Engineer: A tyrosine on one of the target's strands lies against several binder side chains at once. The target is an SCP-like protein from the hookworm Ancylostoma caninum, and the binder is a nanobody, numbered sequentially along its chain.

Target: MLSKVVILFLCVGNSLAKGISCDGGTLTRAVRLEIIKQHRLQSHILKWDCELEKKAASAFDKLDDGEVDTDKIKIDSRHVNDYTYLSHGDMKTDVEGALYYWSKKQDLKSYENMIDPKNQNIGCAYKFVEPMGHLVCIYV

Starting binder: QVQLQESGGGLVQPGGSLRLSCAASGSIDDIDFTGWYRQPPGKQREWVATIPDDGSPFYADSVKGRFAISRDNAKNTVYLQMNDLKPEDTAVYYCNAFIHQKESWGQGTQVTVSS

Predicted structure:
């Protein structure tokens, strides 16, 4: 059961909802909303960018060979967050784990991307390769 | 830095058993989980089993009920007990350890299941 208070604070205007639906991405609309919500809880308003989502997915082109390759994104790696861990069997839970990890400053660059007000756009991609879940996010 | 050394591979008949060992040394206090992977001839490496630091292991469907992963913390060693071995279990078996978003790998040990 979601808290009514959380839902009310995270129900945003029509402009944010327009940026969350993407064709052919690896994430669901609900998960994109969760990512945006978690940044707003840290006072950072981001717009979802479906092209950044597609670029983030290129890091997974060789993941079946055991390699997340953020160099394939061809964006300065300082603007890329990545996270790999044992999957809970559920995309949303795995994504929440990545956001939590970055928010705890375990990797300072990743935390700084989440809070830097110069970043106005985000796109992320997720892939499961048993037993691991992988998330990559690009901030621009 | 963690070093991993596998041992216990060999040639075994179908239906036989082997126990693989993965001895860890170096900066072992940071290990989040240890696992076993295998690479069959001409195929990609595939996951076999994982034991998290809390000791609650889990397995690929292809080995459930036949393989058991365990840990001896006093020896800093993780074991893979392989029972009821089949020819399709033939592979190089690799131990890995996951440490702060990075993996460390052993050199591998050959398991061959053949008549």
């Amino acid at each position: 059961m979601l808290s009514k208070v959380v839902i009310l604070f995270l129900c945003v205007g029509n402009s944010l909802a327009k940026g969350i639906s993407c064709d052919g991405g690896t994430l669901t609309r609900a998960v994109r909303l969760e990512i945006i919500k978690q940044h707003r809880l840290q006072s950072h308003i981001l717009k979802w960018d479906c092209e950044l989502e597609k670029k983030a997915a290129s890091a997974f082109d060789k993941l079946d060979d055991g390699e997340v390759d953020t160099d394939k994104i061809k964006i300065d790696s300082r603007h890329v967050n990545d996270y790999t861990y044992l999957s809970h069997g559920d995309m949303k839970t795995d994504v929440e784990g990545a956001l939590y990890y970055w928010s705890k400053k375990q990797d300072l660059k990743s935390y700084e991307n989440m809070i830097d007000p110069k970043n106005q756009n985000i796109g992320c991609a997720y892939k499961f390769v048993e037993p691991m879940g992988h998330l990559v996010c690009i901030y621009v | 830095q963690v070093q991993l050394q596998e041992s216990g591979g060999g040639l075994v008949q179908p239906g036989g058993s082997l126990r693989l060992s993965c001895a860890a040394s170096g900066s072992i206090d940071d290990i989040d989980f240890t696992g076993w992977y295998r690479q069959p001839p001409g195929k990609q490496r595939e996951w076999v089993a994982t034991i998290p630091d809390d000791g609650s292991p889990f397995y690929a469907d292809s080995v459930k009920g036949r393989f058991a992963i365990s840990r001896d913390n006093a020896k800093n060693t993780v074991y893979l007990q392989m029972n009821d071995l089949k020819p399709e279990d033939t592979a190089v078996y690799y131990c890995n350890a996951f440490i702060h978003q990075k993996e460390s790998w052993g050199q591998g040990t050959q398991v061959t299941v053949s008549s």

Analyst: That is target Tyr85, which meets binder Asp32, Phe33 and Phe98. Every structure and outcome here is computed, so each is plausible but unconfirmed by measurement.

Engineer: The first variant changes aspartate 32 to glutamate, phenylalanines 33 and 58 to leucine, and glutamine 101 to phenylalanine. In CDR1, Asp32 touches target Tyr85, and Phe33 touches Tyr85, Leu86 and Met132. Phe58 in CDR2 meets target Leu86 and Pro131. Gln101 in CDR3 rests against target Tyr83 and Tyr101 and hydrogen-bonds to the Thr84 backbone. Does the variant retain, exceed or fall short of the starting binding?

Analyst: It is predicted to fall far short, with no reliable placement on the target. Phenylalanine cannot make glutamine's side-chain hydrogen bond, but any of the four mutations could be responsible.

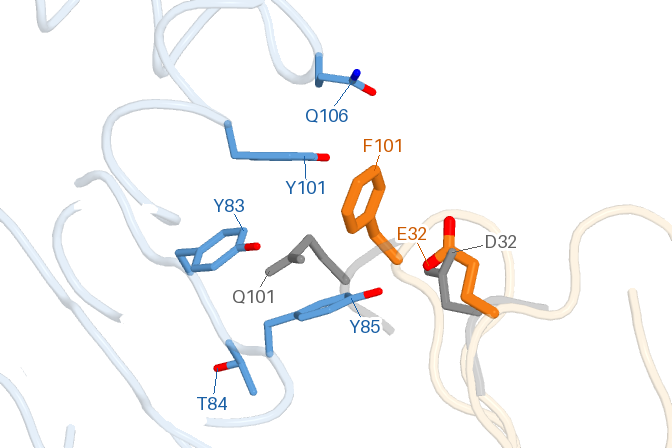
Glutamine 101 to phenylalanine and aspartate 32 to glutamate, overlaid on the earlier pose near target Tyr83, Thr84, Tyr85 and Tyr101, with old side chains gray, new ones orange and target residues blue. The close-ups each come from a single predicted structure, whose polar contacts are dashed; the text follows the consensus of the predictions, so the two can differ.

Engineer: Next come aspartate 32 to leucine, phenylalanine 33 to arginine, glutamine 101 to leucine, and phenylalanine 98 to tryptophan. Phe98, in CDR3, lies against target Thr84, Tyr85 and Met132. What does this do to binding?

Analyst: It greatly weakens predicted binding, and the pose is uncertain. Arginine brings charge to a largely nonpolar patch and tryptophan adds bulk, though neither is tested alone here.

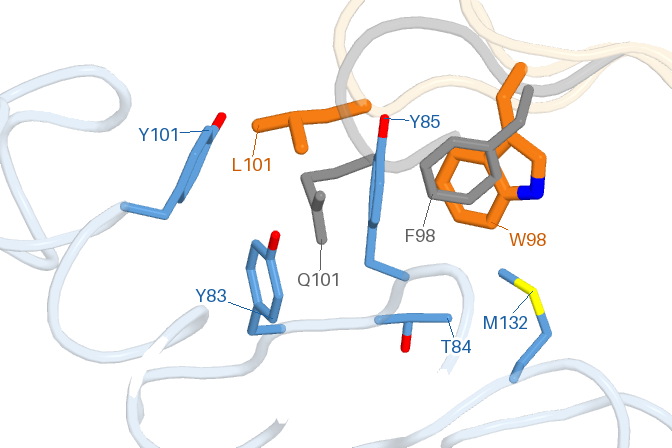
Glutamine 101 to leucine and phenylalanine 98 to tryptophan, overlaid on the earlier pose beside target Tyr83, Thr84, Tyr85 and Met132.

Engineer: Does phenylalanine 33 to leucine alone, against target Tyr85, Leu86 and Met132, make the binder less effective?

Analyst: Yes, far less effective in the prediction, with no dependable binding position. Leucine is hydrophobic but smaller, so this design may rely on the ring's broad surface.

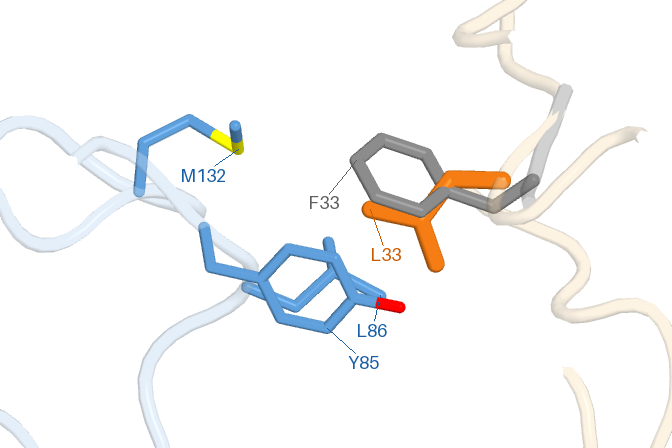
Phenylalanine 33 to leucine, overlaid on the earlier pose by target Tyr85, Leu86 and Met132.

Engineer: Pro52 in CDR2 only grazes target Leu86. Does proline 52 to valine retain, exceed or fall short of the starting binding?

Analyst: It retains about the same predicted binding. Valine also just brushes Leu86, so one small nonpolar residue seems as good as the other. Proline stays.

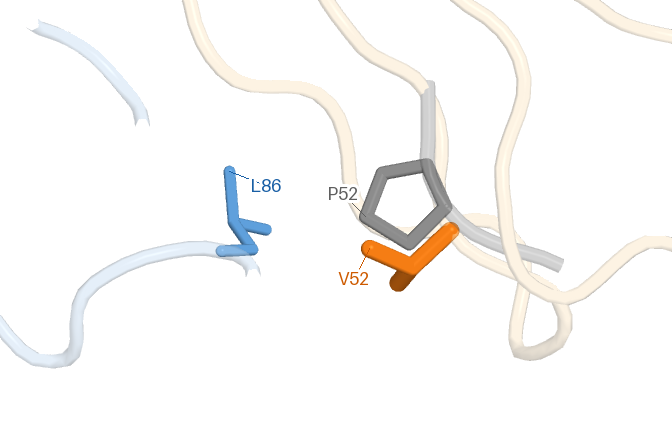
Proline 52 to valine near target Leu86.

Engineer: Its neighbor Asp53 has no lasting contact with the target. What does aspartate 53 to asparagine do?

Analyst: It strengthens predicted binding, giving the best design so far. Asn53 makes no steady contact either, so contacts don't explain the gain. Shedding a negative charge might help near a site with several acidic residues.

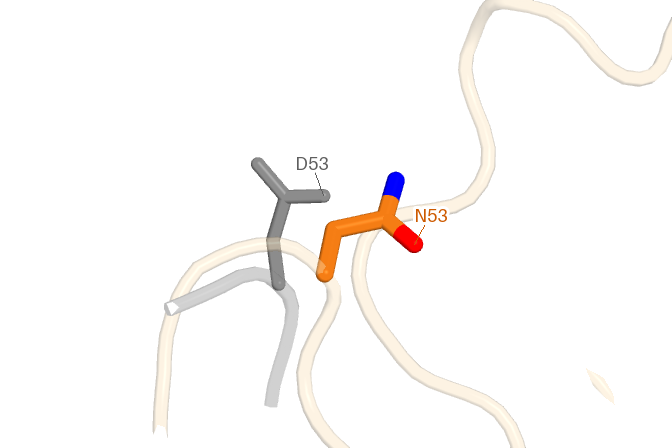
Aspartate 53 to asparagine, with no target residue close enough to draw.

Engineer: With Asn53 in place, Phe33 still meets target Tyr85, Leu86 and Met132. Does phenylalanine 33 to leucine make this design less effective?

Analyst: Yes, predicted binding drops sharply and the pose is again unresolved. Asn53 apparently cannot make up for the missing ring.

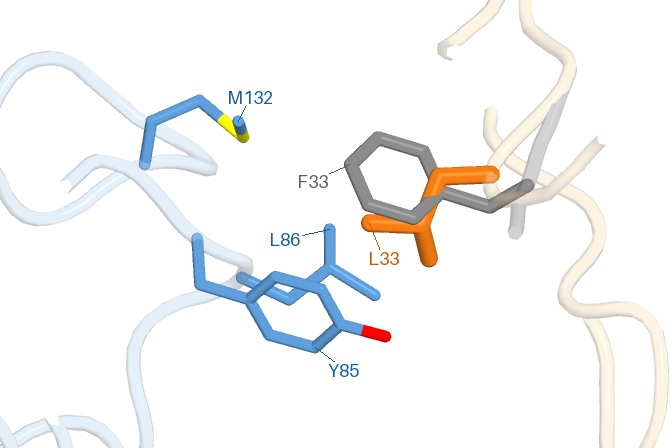
Phenylalanine 33 to leucine, overlaid on the earlier pose among target Tyr85, Leu86 and Met132.

Engineer: How does phenylalanine 33 to tryptophan, facing the same three residues, compare with the best design so far?

Analyst: Its predicted binding falls far short, with no trustworthy pose. Being aromatic is evidently not enough, and the double ring may be too large.

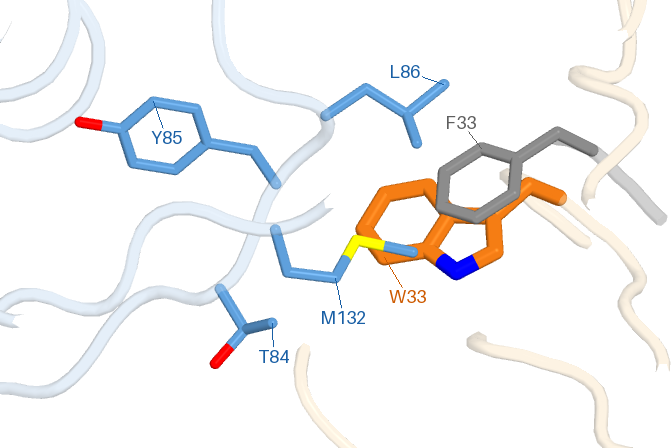
Phenylalanine 33 to tryptophan beside target Thr84, Tyr85, Leu86 and Met132.

Engineer: Now take aspartate 32 to leucine, phenylalanine 33 to histidine, phenylalanine 58 to leucine and phenylalanine 98 to glycine. The old residues together cover target Thr84, Tyr85, Leu86 and Met132. What happens to binding?

Analyst: It is predicted to weaken greatly, and the binder finds no settled position. Histidine is more polar and glycine has no side chain, so lost hydrophobic surface is a plausible cause, though the effects can't be separated.

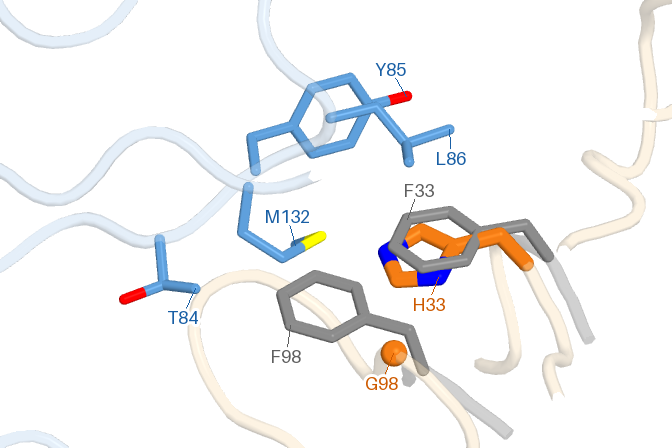
Phenylalanine 33 to histidine and phenylalanine 98 to glycine near target Thr84, Tyr85, Leu86 and Met132.

Engineer: Does phenylalanine 98 to leucine alone, against target Thr84, Tyr85 and Met132, make the binder less effective?

Analyst: Yes, much less by prediction, and its placement is doubtful. The flat ring probably fits across those residues in a way that branched leucine cannot.

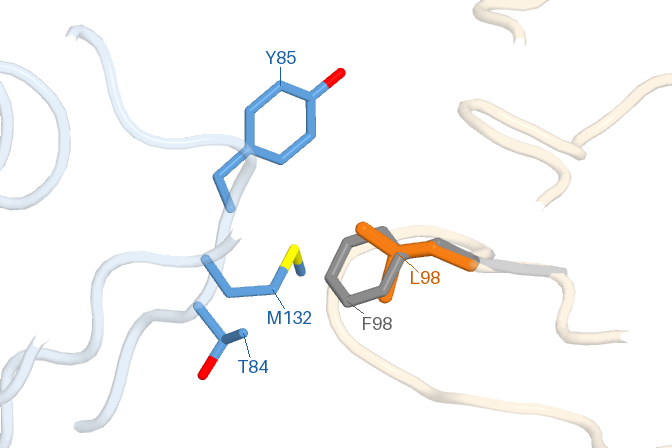
Phenylalanine 98 to leucine, overlaid on the earlier pose by target Thr84, Tyr85 and Met132.

Engineer: Another variant combines aspartate 32 to threonine, phenylalanines 58 and 98 to tryptophan, and glutamine 101 to threonine. The old residues span the target strand from Tyr83 to Leu86, plus Tyr101 and Met132. Does it retain, exceed or fall short of the best design so far?

Analyst: It falls far short in the prediction, with no credible pose. The tryptophans may crowd the interface, or threonine may be too short to reach the Thr84 backbone. No single cause is isolated.

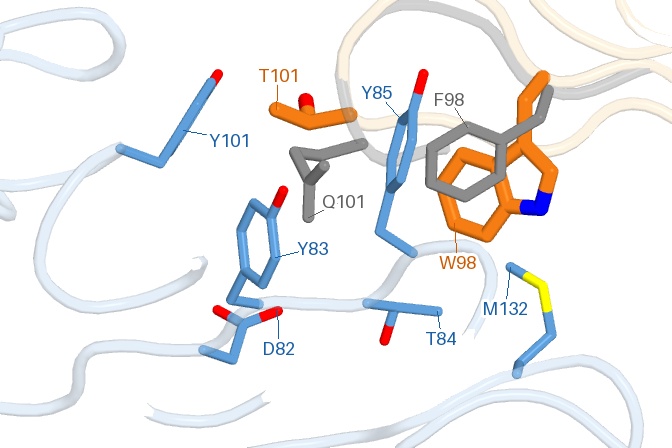
Phenylalanine 98 to tryptophan and glutamine 101 to threonine, overlaid on the earlier pose near target Tyr83, Thr84, Tyr85 and Met132.

Engineer: Asp32 leans against target Tyr85. What does aspartate 32 to glutamate do by itself?

Analyst: It strengthens predicted binding and joins Asn53 in the best design so far. Glu32 hydrogen-bonds to Tyr85, probably because its extra carbon gives the carboxylate enough reach.

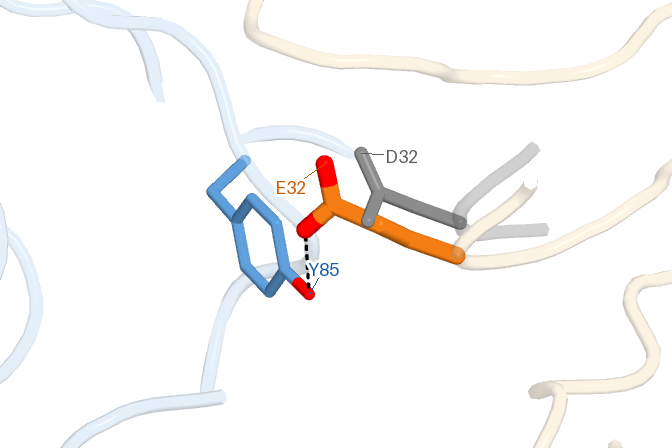
Aspartate 32 to glutamate beside target Tyr85.

Engineer: Consider phenylalanines 33 and 58 to leucine, proline 52 to valine, and glutamate 103 to phenylalanine. Phe33 meets target Tyr85, Leu86 and Met132, and Phe58 meets Leu86 and Pro131. Pro52 and CDR3's Glu103 have no steady contact here. Is the binder rendered less effective?

Analyst: No, it is predicted to be more effective, and all four mutations enter the best design so far. Phe103 lies against target Glu67 and Met132, and its backbone hydrogen-bonds to Glu67. Leu33 keeps all three partners, Val52 grazes Leu86, and Leu58 keeps only Leu86. Glu32 loses its hydrogen bond to Tyr85.

Replacing an acid with a ring near Glu67 may ease repulsion and add enough contact to support Leu33, which fares badly in the earlier designs. Still, no one mutation can take the credit.

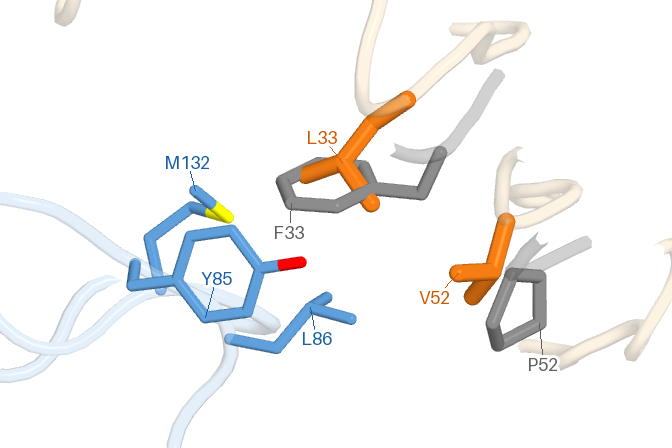
Phenylalanine 33 to leucine and proline 52 to valine near target Tyr85, Leu86 and Met132.

Engineer: Thr34 in CDR1 makes no consistent target contact. How does threonine 34 to methionine compare with the best design so far?

Analyst: It retains roughly the same predicted binding. The longer side chain finds no steady partner either, and threonine stays.

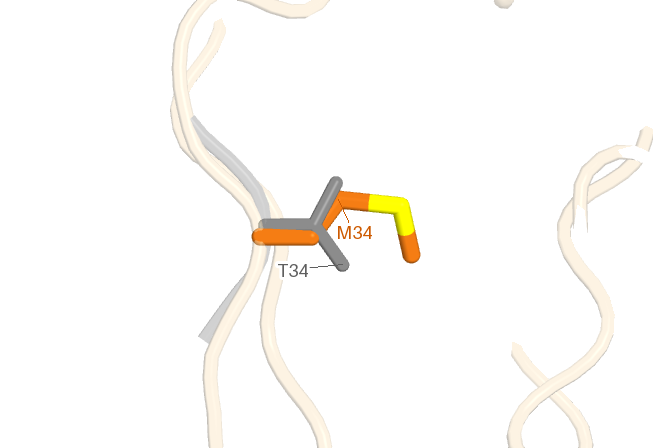
Threonine 34 to methionine, with no target residue near enough to draw.

Engineer: Leu33 sits against target Tyr85, Leu86 and Met132. What does leucine 33 to valine do?

Analyst: It greatly weakens predicted binding. Valine keeps only Leu86, and is probably too short to reach the other two. Leucine stays.

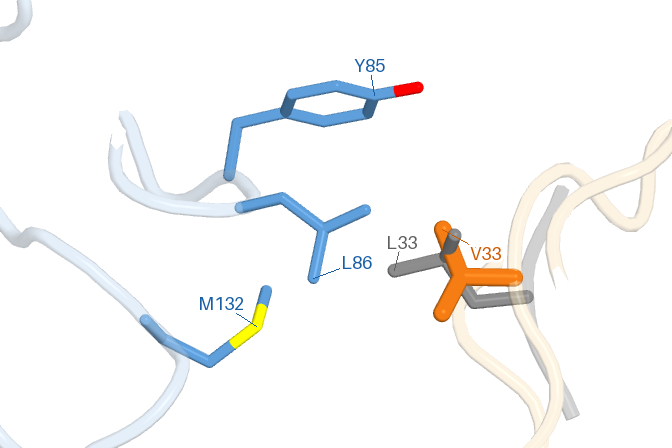
Leucine 33 to valine beside target Tyr85, Leu86 and Met132.

Engineer: Lys102 in CDR3 makes glancing contact with target Glu67. Does lysine 102 to arginine make the binder less effective?

Analyst: No, it is predicted to be about equally effective. Arginine keeps the positive charge and the same faint contact, so lysine stays.

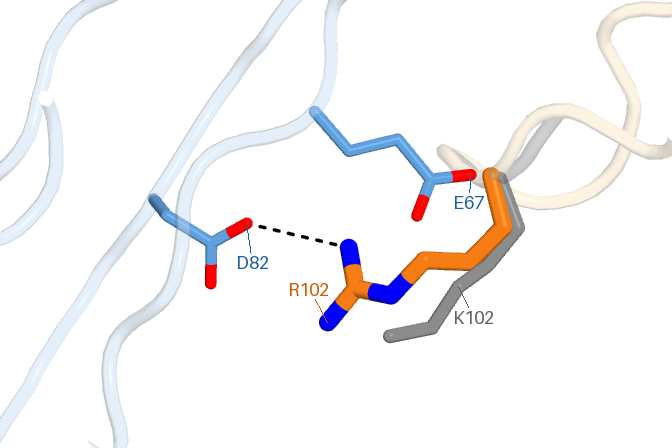
Lysine 102 to arginine near target Glu67 and Asp82.

Engineer: Which design is best overall?

Analyst: The one carrying Glu32, Leu33, Val52, Asn53, Leu58 and Phe103. Its predicted binding is far better than the starting design's, though confidence in the interface is only moderate.

Final binder: QVQLQESGGGLVQPGGSLRLSCAASGSIDDIELTGWYRQPPGKQREWVATIVNDGSPLYADSVKGRFAISRDNAKNTVYLQMNDLKPEDTAVYYCNAFIHQKFSWGQGTQVTVSS

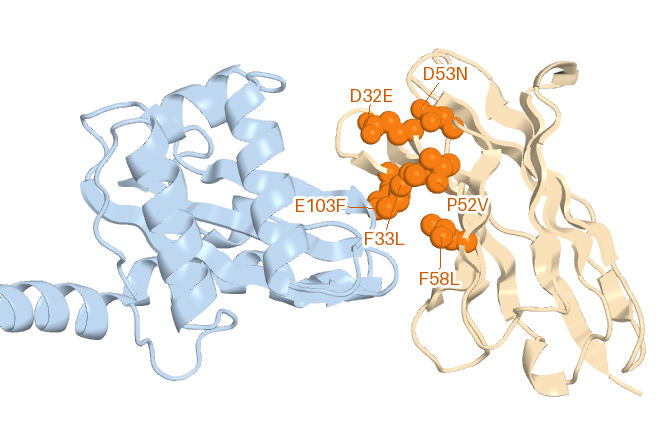
The final complex, with the target pale blue, the binder pale orange and side chains that differ from the start as orange spheres.

Engineer: What does this target want from a binder?

Analyst: The predictions favor well-fitted hydrophobic side chains over target Thr84, Tyr85, Leu86 and Met132. That means phenylalanine at binder position 98, and phenylalanine or leucine at 33, with leucine succeeding only alongside Val52, Leu58 and Phe103. Around this core, Phe103 reaches target Glu67 and Met132, Leu58 covers Leu86, and Gln101 hydrogen-bonds to the Thr84 backbone, though none is changed alone. From the framework, Trp47 meets target Glu130 and Pro131, and Gln44 touches Asp64.

They also favor asparagine at 53 and glutamate at 32, although the latter's hydrogen bond does not persist. Positions 34, 52 and 102 tolerate the substitutions tried. They argue against tryptophan or valine at 33 and leucine at 98, and give no support to polar residues at 33 or to replacing Gln101.